# Mutating a minibinder against aspartate 1-decarboxylase

The target is aspartate 1-decarboxylase from Bacteroidota: MHHNILKAKIHTVRVTEANVKYKGSITIDEDLLDAAKIKKYEQLYINNASNGSRIMTYVLPGKRGSGEVCMNGGAALHAKEGDIVHVLAFCSLSDEELDKHIPLVVFTDENNHIESIEEYL

The starting design is a 68-residue minibinder: MRSIEEIKARLKELAGEGDVWVRAYVNRPFKSPEEAERVALSAARQVPEENREEVVRLLLEAVEAKRQ

The predicted pose of the binder on its target:
């Protein structure tokens, strides 16, 4: 049996731009993606702590070191600059894989730079 | 003083599994020397123990090199 399990979370990033003119996606500083082991085009859930909106979209890499978190197209209708969001990535795991699985959390500062990378124990 | 490129090359040799965070450290700005030191100590925890002291020095040297 396979389960959809939390792979990684980027905890409390601030939206730096919301642009309805772009194709629907979220653009995230590629250093944050690497830290969370998230790949280009990967499906993500975005939980907006500022307004309660929850969406699903795909990710594009942003400029490394920029702290960029840009909500694009339809995603921009669910957030504005300055909103606090959680970025959630999931994976498909078998029953055997679950016993050894530990999700990863990337904690960021107010400018979306890495403060720590932790295991969910 | 080493160039930023020389510092990055040495960091890559020493970082092991910490390579991702060490690269992210070098790519980001810092608001103060105190912040840079605190984050360098945090990033070095993912680096092999025998290399941590040197990695911290190199990370802080990278901050100074970027100011030039």
């Amino acid at each position: 049996m396979h389960h959809n399990i939390l792979k990684a979370k980027i905890h409390t990033v601030r939206v730096t731009e919301a642009n309805v003119k772009y194709k629907g996606s979220i653009t995230i500083d590629e250093d944050l993606l690497d830290a969370a082991k998230i790949k280009k085009y990967e499906q993500l859930y975005i939980n907006n702590a500022s307004n309660g909106s929850r969406i699903m979209t795909y990710v594009l890499p942003g400029k490394r070191g920029s702290g960029e978190v840009c909500m694009n197209g339809g995603a921009a209708l669910h957030a504005k600059e300055g909103d606090i969001v959680h970025v959630l990535a999931f994976c498909s795991l078998s029953d055997e894989e679950l016993d050894k699985h530990i999700p990863l959390v990337v904690f960021t500062d107010e400018n979306n730079h890495i403060e720590s990378i932790e295991e969910y124990l | 003083m080493r160039s930023i490129e020389e510092i990055k090359a040495r960091l890559k040799e020493l970082a092991g599994e910490g390579d991702v965070w060490v690269r992210a450290y070098v790519n980001r700005p810092f608001k103060s020397p105190e912040e840079a030191e605190r984050v360098a100590l945090s990033a070095a925890r993912q680096v092999p123990e025998e290399n941590r002291e040197e990695v911290v020095r190199l990370l802080l040297e990278a901050v100074e090199a970027k100011r030039q």

The site combines a target helix carrying Asp31, Asp34 and Ala35, neighboring loops with Arg64, Asp109, Glu110, His113 and Ile114, and a strand running through Glu115, Ser116 and Ile117. The binder meets this largely acidic surface with its second helix and the following loop. All structures and binding outcomes here are computer predictions, not laboratory measurements.

Each mutant is compared with the parent sequence, meaning the best design so far.

## 1. Asparagine 27 to phenylalanine

Predicted affinity falls sharply with phenylalanine at binder position 27. The original asparagine, in the second helix, hydrogen-bonds to the target's Asp31 and rests against it. A phenyl ring is bulkier and offers a carboxylate no hydrogen bond donor, which may be why the mutant has no reliable placement on the target.

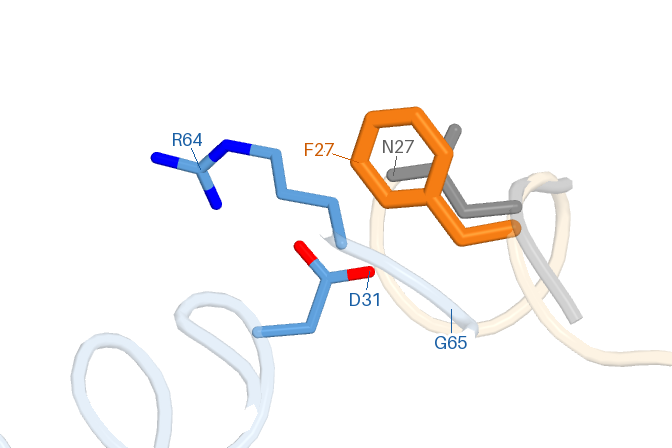
Asparagine 27 to phenylalanine on the parent's pose, with the old side chain gray, the new one orange and target residues Asp31, Arg64 and Gly65 blue. Dashes in these pictures mark polar contacts in a single prediction; some don't hold up in repeat predictions, and the text doesn't count them.

## 2. Arginine 28 to lysine

Swapping this loop arginine for lysine is computed to be unfavorable. Arg28 forms a salt bridge with the target's Asp109 and lies against His113, whereas the mutant's binding mode is uncertain. Lysine keeps the positive charge, so arginine's longer reach or flat guanidinium group probably matters too.

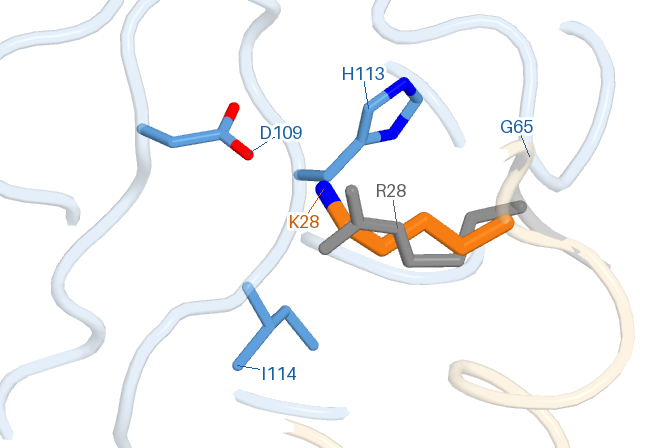
Arginine 28 to lysine on the parent's pose, with target Gly65, Asp109, His113 and Ile114.

## 3. Alanine 24 to arginine

Arginine at position 24 is expected to reduce affinity. The binder's Ala24 sets its methyl group against the target's Asp31. A positive charge might seem a good match for that acid, but no convincing complex emerges, perhaps because the helix lies too close to accommodate a long side chain.

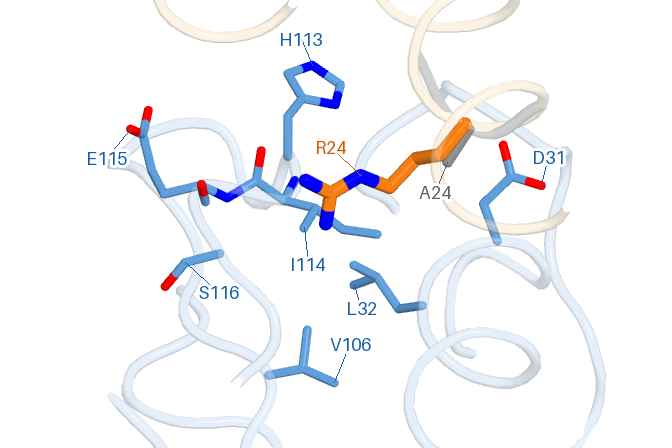
Alanine 24 to arginine on the parent's pose, with target Asp31, Leu32, Val106 and His113 through Ser116.

## 4. Alanine 65 to leucine

The modelled interface deteriorates when Ala65 becomes leucine. This alanine is in the binder's fourth helix and has no lasting contact with the target, yet the mutant cannot be placed with confidence. The contacts do not explain this, though a disturbance of the binder's own packing is possible.

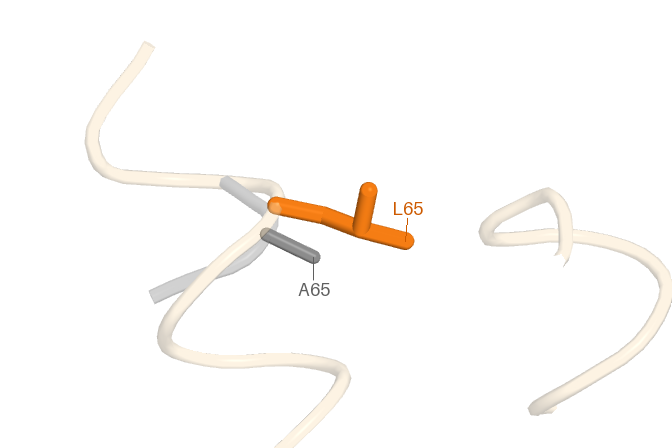
Alanine 65 to leucine, with no target residue near enough to draw.

## 5. Asparagine 27 to leucine

Leucine in place of Asn27 is predicted to destabilize the complex severely. It is close to asparagine in size but cannot make the hydrogen bond to the target's Asp31, and the binder is left without a well-defined position. This suggests that bulk is not the only difficulty with phenylalanine here.

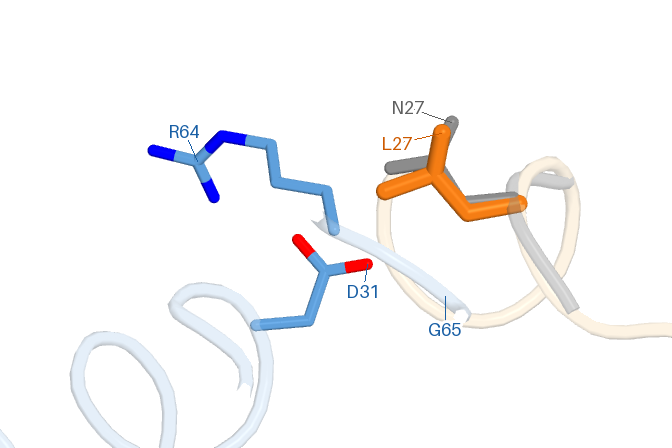
Asparagine 27 to leucine on the parent's pose, with target Asp31, Arg64 and Gly65.

## 6. Tryptophan 21 to phenylalanine

Predicted affinity rises sharply with phenylalanine at position 21, in the binder's second helix. Tryptophan lies across the target's Ile114, Glu115, Ser116 and Ile117, and phenylalanine keeps all of these contacts except Glu115.

Both rings offer a nonpolar face suited to the isoleucines. Since the smaller one picks up no new partner, the likely benefit is fit: it may let the helix settle more comfortably against the strand. This mutant becomes the parent sequence.

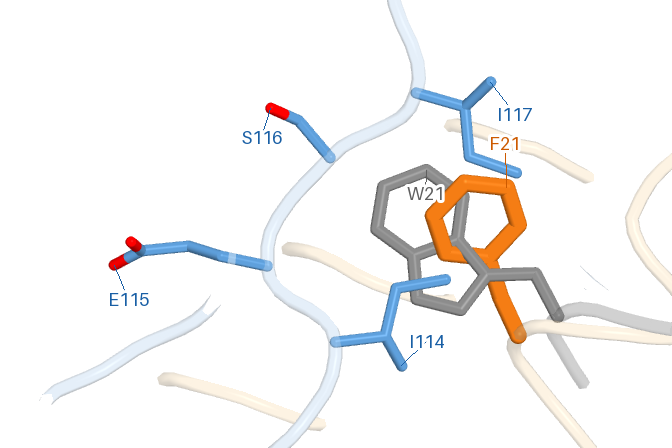
Tryptophan 21 to phenylalanine, with target Ile114, Glu115, Ser116 and Ile117.

## 7. Arginine 28 to glutamine

On the Phe21 parent sequence, glutamine at position 28 is computed to be highly unfavorable. The neutral amide gives up arginine's salt bridge to target Asp109 and its contact with His113, and touches Ser116 as the binder shifts.

The binder's Phe21 trades target Ile114 and Ser116 for Ala35 and Leu104, its Val20 meets target Asp31, and its Arg23 loses a salt bridge to target Asp34. Arg28 therefore seems to help hold the whole helix in register.

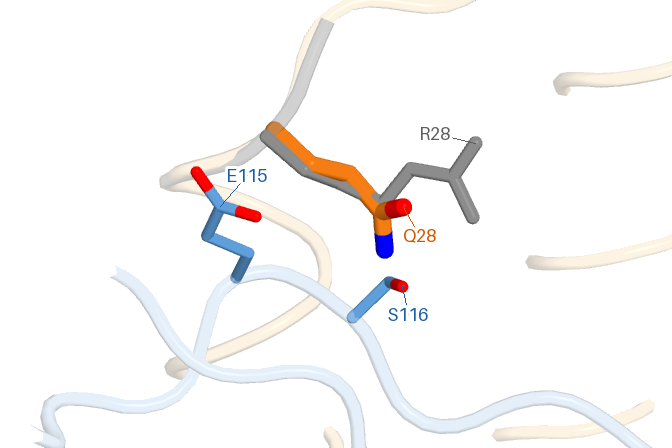
Arginine 28 to glutamine, the parent laid onto the mutant's pose, with target Glu115 and Ser116.

## 8. Alanine 24 to tyrosine

Replacing Ala24 with tyrosine is expected to reduce affinity greatly. Alanine fits against the target's Asp31, while the tyrosine mutant finds no dependable binding arrangement. Together with the arginine result, this points to a shortage of room, whether the added bulk is charged or aromatic.

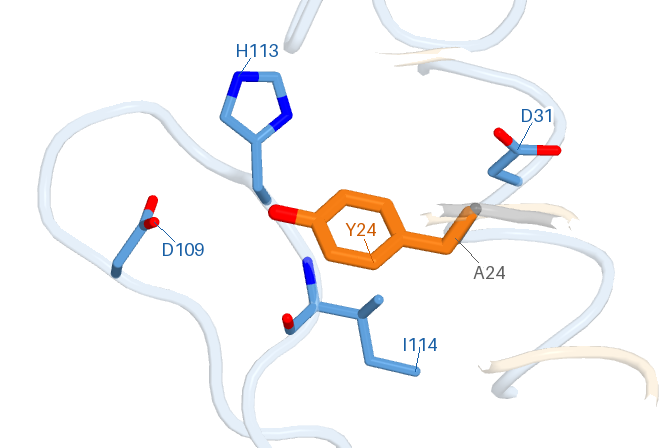
Alanine 24 to tyrosine on the parent's pose, with target Asp31, Asp109, His113 and Ile114.

## 9. Arginine 28 to tyrosine

With tyrosine at position 28, the modelled interface deteriorates badly. A ring could in principle lie against the target's His113 as arginine does, but it cannot form the salt bridge to Asp109. The binder's placement becomes uncertain, suggesting that a flat side chain is not enough.

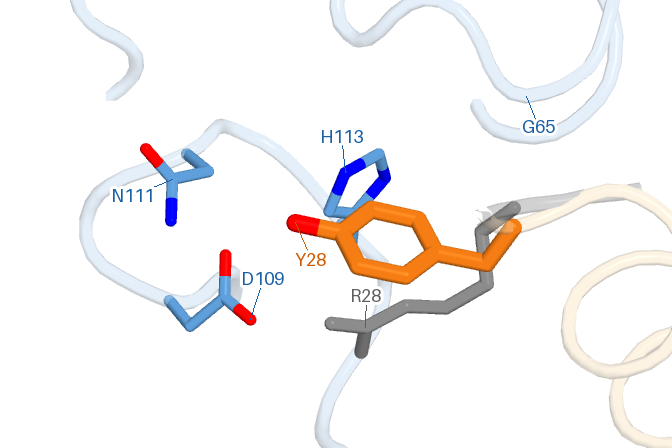
Arginine 28 to tyrosine on the parent's pose, with target Gly65, Asp109, Asn111 and His113.

## 10. Asparagine 27 to isoleucine

The isoleucine mutation at position 27 is predicted to destabilize the complex strongly. In the current parent sequence, Asn27 hydrogen-bonds to target Asp31 and leans on Arg64. The mutant binds in a different orientation, with Ile27 only grazing target Ile114. A branched hydrocarbon is presumably a poor neighbor for those charged residues.

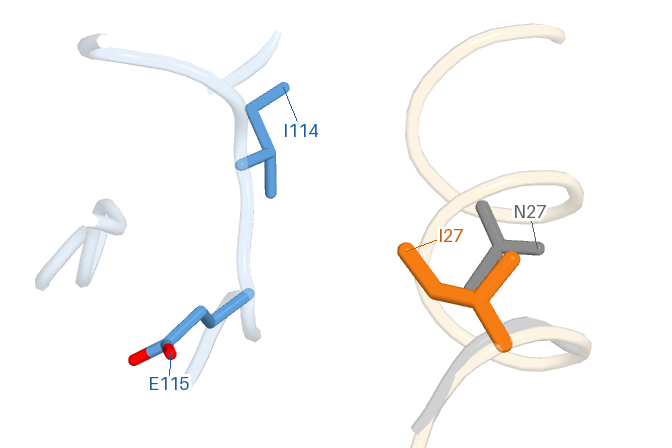
Asparagine 27 to isoleucine, the parent laid onto the mutant's pose, with target Ile114 and Glu115.

## 11. Arginine 28 to phenylalanine

When Arg28 becomes phenylalanine, predicted affinity falls steeply. No trustworthy arrangement replaces the one built around target Asp109 and His113. Lysine offers charge, glutamine hydrogen bonding and the aromatics a flat face, so the site appears to favor arginine for combining these properties.

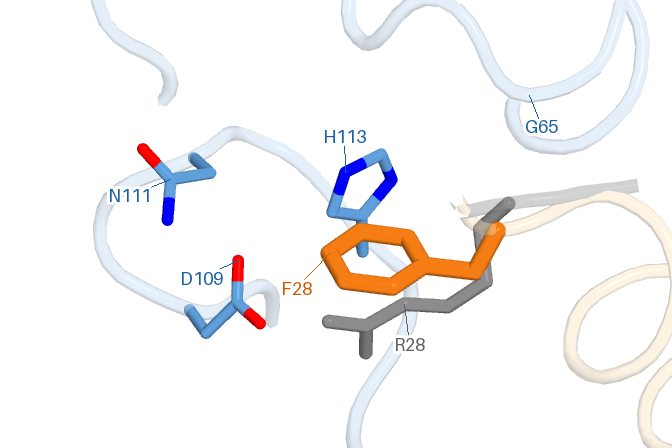
Arginine 28 to phenylalanine on the parent's pose, with target Gly65, Asp109, Asn111 and His113.

## 12. Asparagine 27 to serine

Serine at position 27 is computed to be very unfavorable. It keeps a hydrogen bond to target Asp31 but no longer rests against Arg64. Elsewhere, binder Arg45 gains a salt bridge with target Glu118, while binder Arg23 loses its bridge to Asp34.

The hydrogen bond alone is evidently insufficient. A reading that fits every substitution here is that asparagine has both the polarity to engage Asp31 and the shape to fill the space beside it.

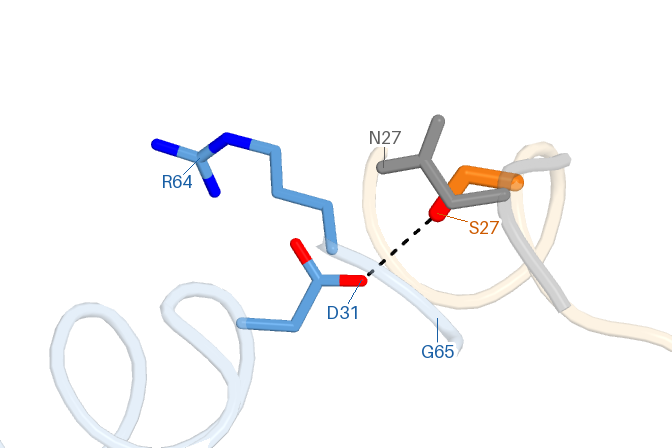
Asparagine 27 to serine, with target Asp31, Arg64 and Gly65.

## 13. Arginine 23 to asparagine

Predicted affinity is essentially unchanged by asparagine at position 23, and the parent sequence is retained. Arg23, in the second helix, forms a salt bridge with target Asp34 but also sits near the target's positive Arg64. Asparagine removes both interactions and merely brushes Asp31, while binder Val20 loses contact with Asp34. The relief from repulsion may roughly cancel the losses.

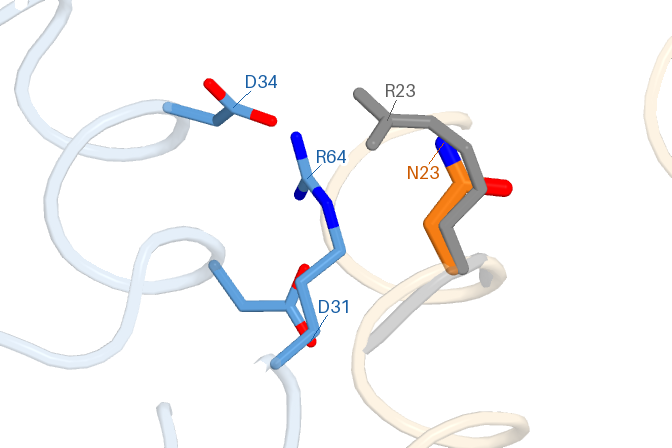
Arginine 23 to asparagine, with target Asp31, Asp34 and Arg64.

## 14. Alanine 24 to arginine

Arginine at position 24, this time alongside Phe21, is expected to reduce affinity substantially. Once again, replacing the methyl group that meets target Asp31 leaves no credible bound structure. The smaller ring one helical turn away apparently does not free enough space for arginine.

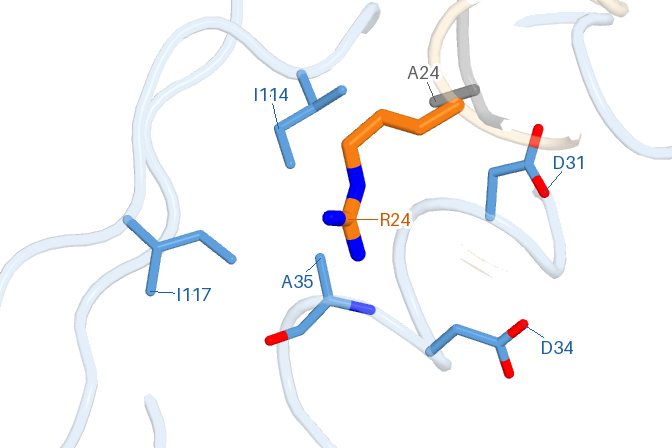
Alanine 24 to arginine on the parent's pose, with target Asp31, Asp34, Ala35, Ile114 and Ile117.

## 15. Arginine 23 to methionine

The modelled interface improves when Arg23 becomes methionine. The salt bridge to target Asp34 and the like-charge pairing with Arg64 both disappear, and Met23 makes no persistent target contact. The gains lie elsewhere: binder Phe21 meets target Glu115, binder Pro29 meets His113, and binder Ser42 hydrogen-bonds to the Glu115 backbone.

Removing the charge cannot be the whole reason, since asparagine does that too. Methionine favors helices much more than asparagine does, so it may relieve the repulsion while keeping the helix well seated. Met23 joins Phe21 in the parent sequence.

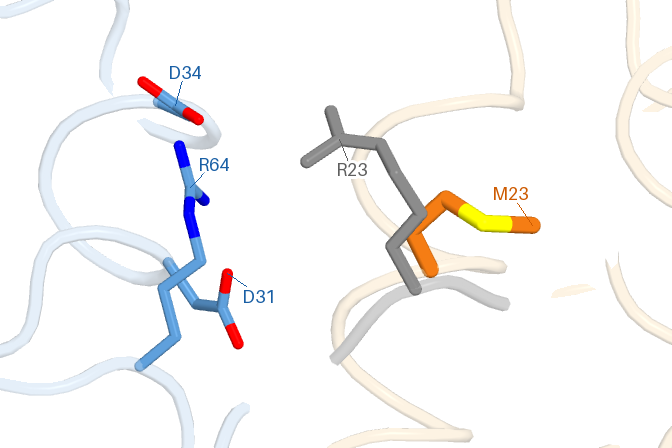
Arginine 23 to methionine, with target Asp31, Asp34 and Arg64.

## 16. Phenylalanine 21 to aspartate

Aspartate in place of Phe21 is predicted to destabilize the complex drastically. The ring covers the target from Ile114 through Ile117, and without it the binding mode is unresolved. Aspartate probably costs twice, removing nonpolar surface from the isoleucines and bringing negative charge to an acidic site.

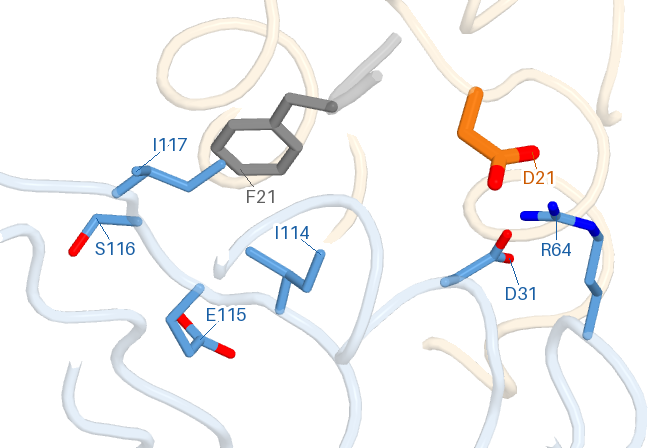
Phenylalanine 21 to aspartate on the parent's pose, with target Asp31, Arg64 and Ile114 through Ile117.

## 17. Lysine 31 to tyrosine

Changing Lys31 to tyrosine is computed to be strongly unfavorable. This lysine, in the same binder loop as Arg28, forms a salt bridge with target Glu110. Neutral tyrosine cannot replace that pairing, and the mutant has no clear position on the target. The loop's positive charge likely helps anchor it to the acidic loop opposite.

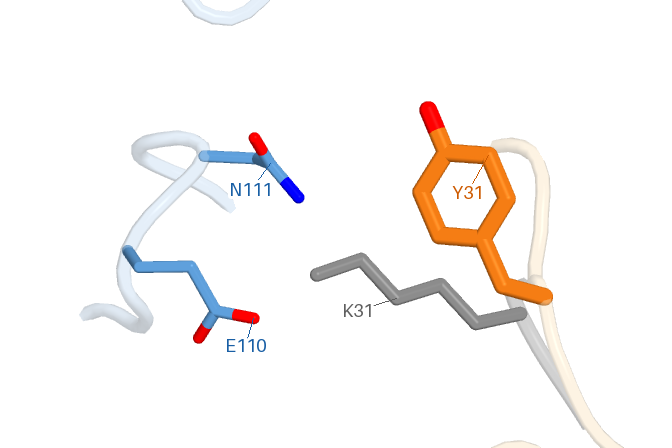
Lysine 31 to tyrosine on the parent's pose, with target Glu110 and Asn111.

## The resulting design

The best design overall is mutant 15, which carries tryptophan 21 to phenylalanine and arginine 23 to methionine: MRSIEEIKARLKELAGEGDVFVMAYVNRPFKSPEEAERVALSAARQVPEENREEVVRLLLEAVEAKRQ

Together these mutations are expected to enhance affinity greatly over the start, and the interface is modelled with confidence. The binder's third helix also lines the target strand. Its Arg38 and Arg45 form salt bridges with target Glu115 and Glu118, respectively, while its Ser42 and Gln46 hydrogen-bond to the backbones of Glu115 and Ile117.

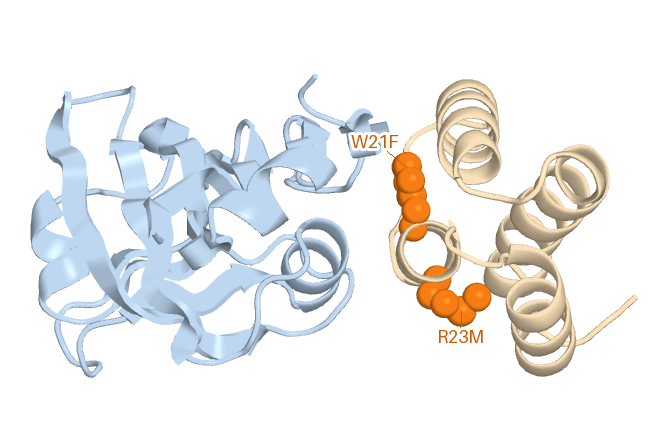
The whole final complex, with the target pale blue, the binder pale orange and the changed side chains, Phe21 and Met23, as orange spheres.

## What this target wants from a binder

The predictions favor a closely fitting helix followed by a positively charged loop. On the binder's helix, they favor a compact aromatic at position 21 against target Ile114 through Ile117, a small alanine at 24 against Asp31, and asparagine at 27 to engage Asp31 and Arg64. At 23, uncharged methionine is preferred even at the price of a salt bridge. In the loop, they favor arginine at 28 for target Asp109 and His113, and lysine at 31 for Glu110. The binder's Val20, Pro29 and third helix add contacts, although no mutation tests their importance.

The predictions argue against aspartate at 21, bulk at 24, hydrophobic residues or serine at 27, and aromatic replacements for the loop's positive charges. Even lysine at 28, or leucine away from the interface at 65, lowers predicted affinity.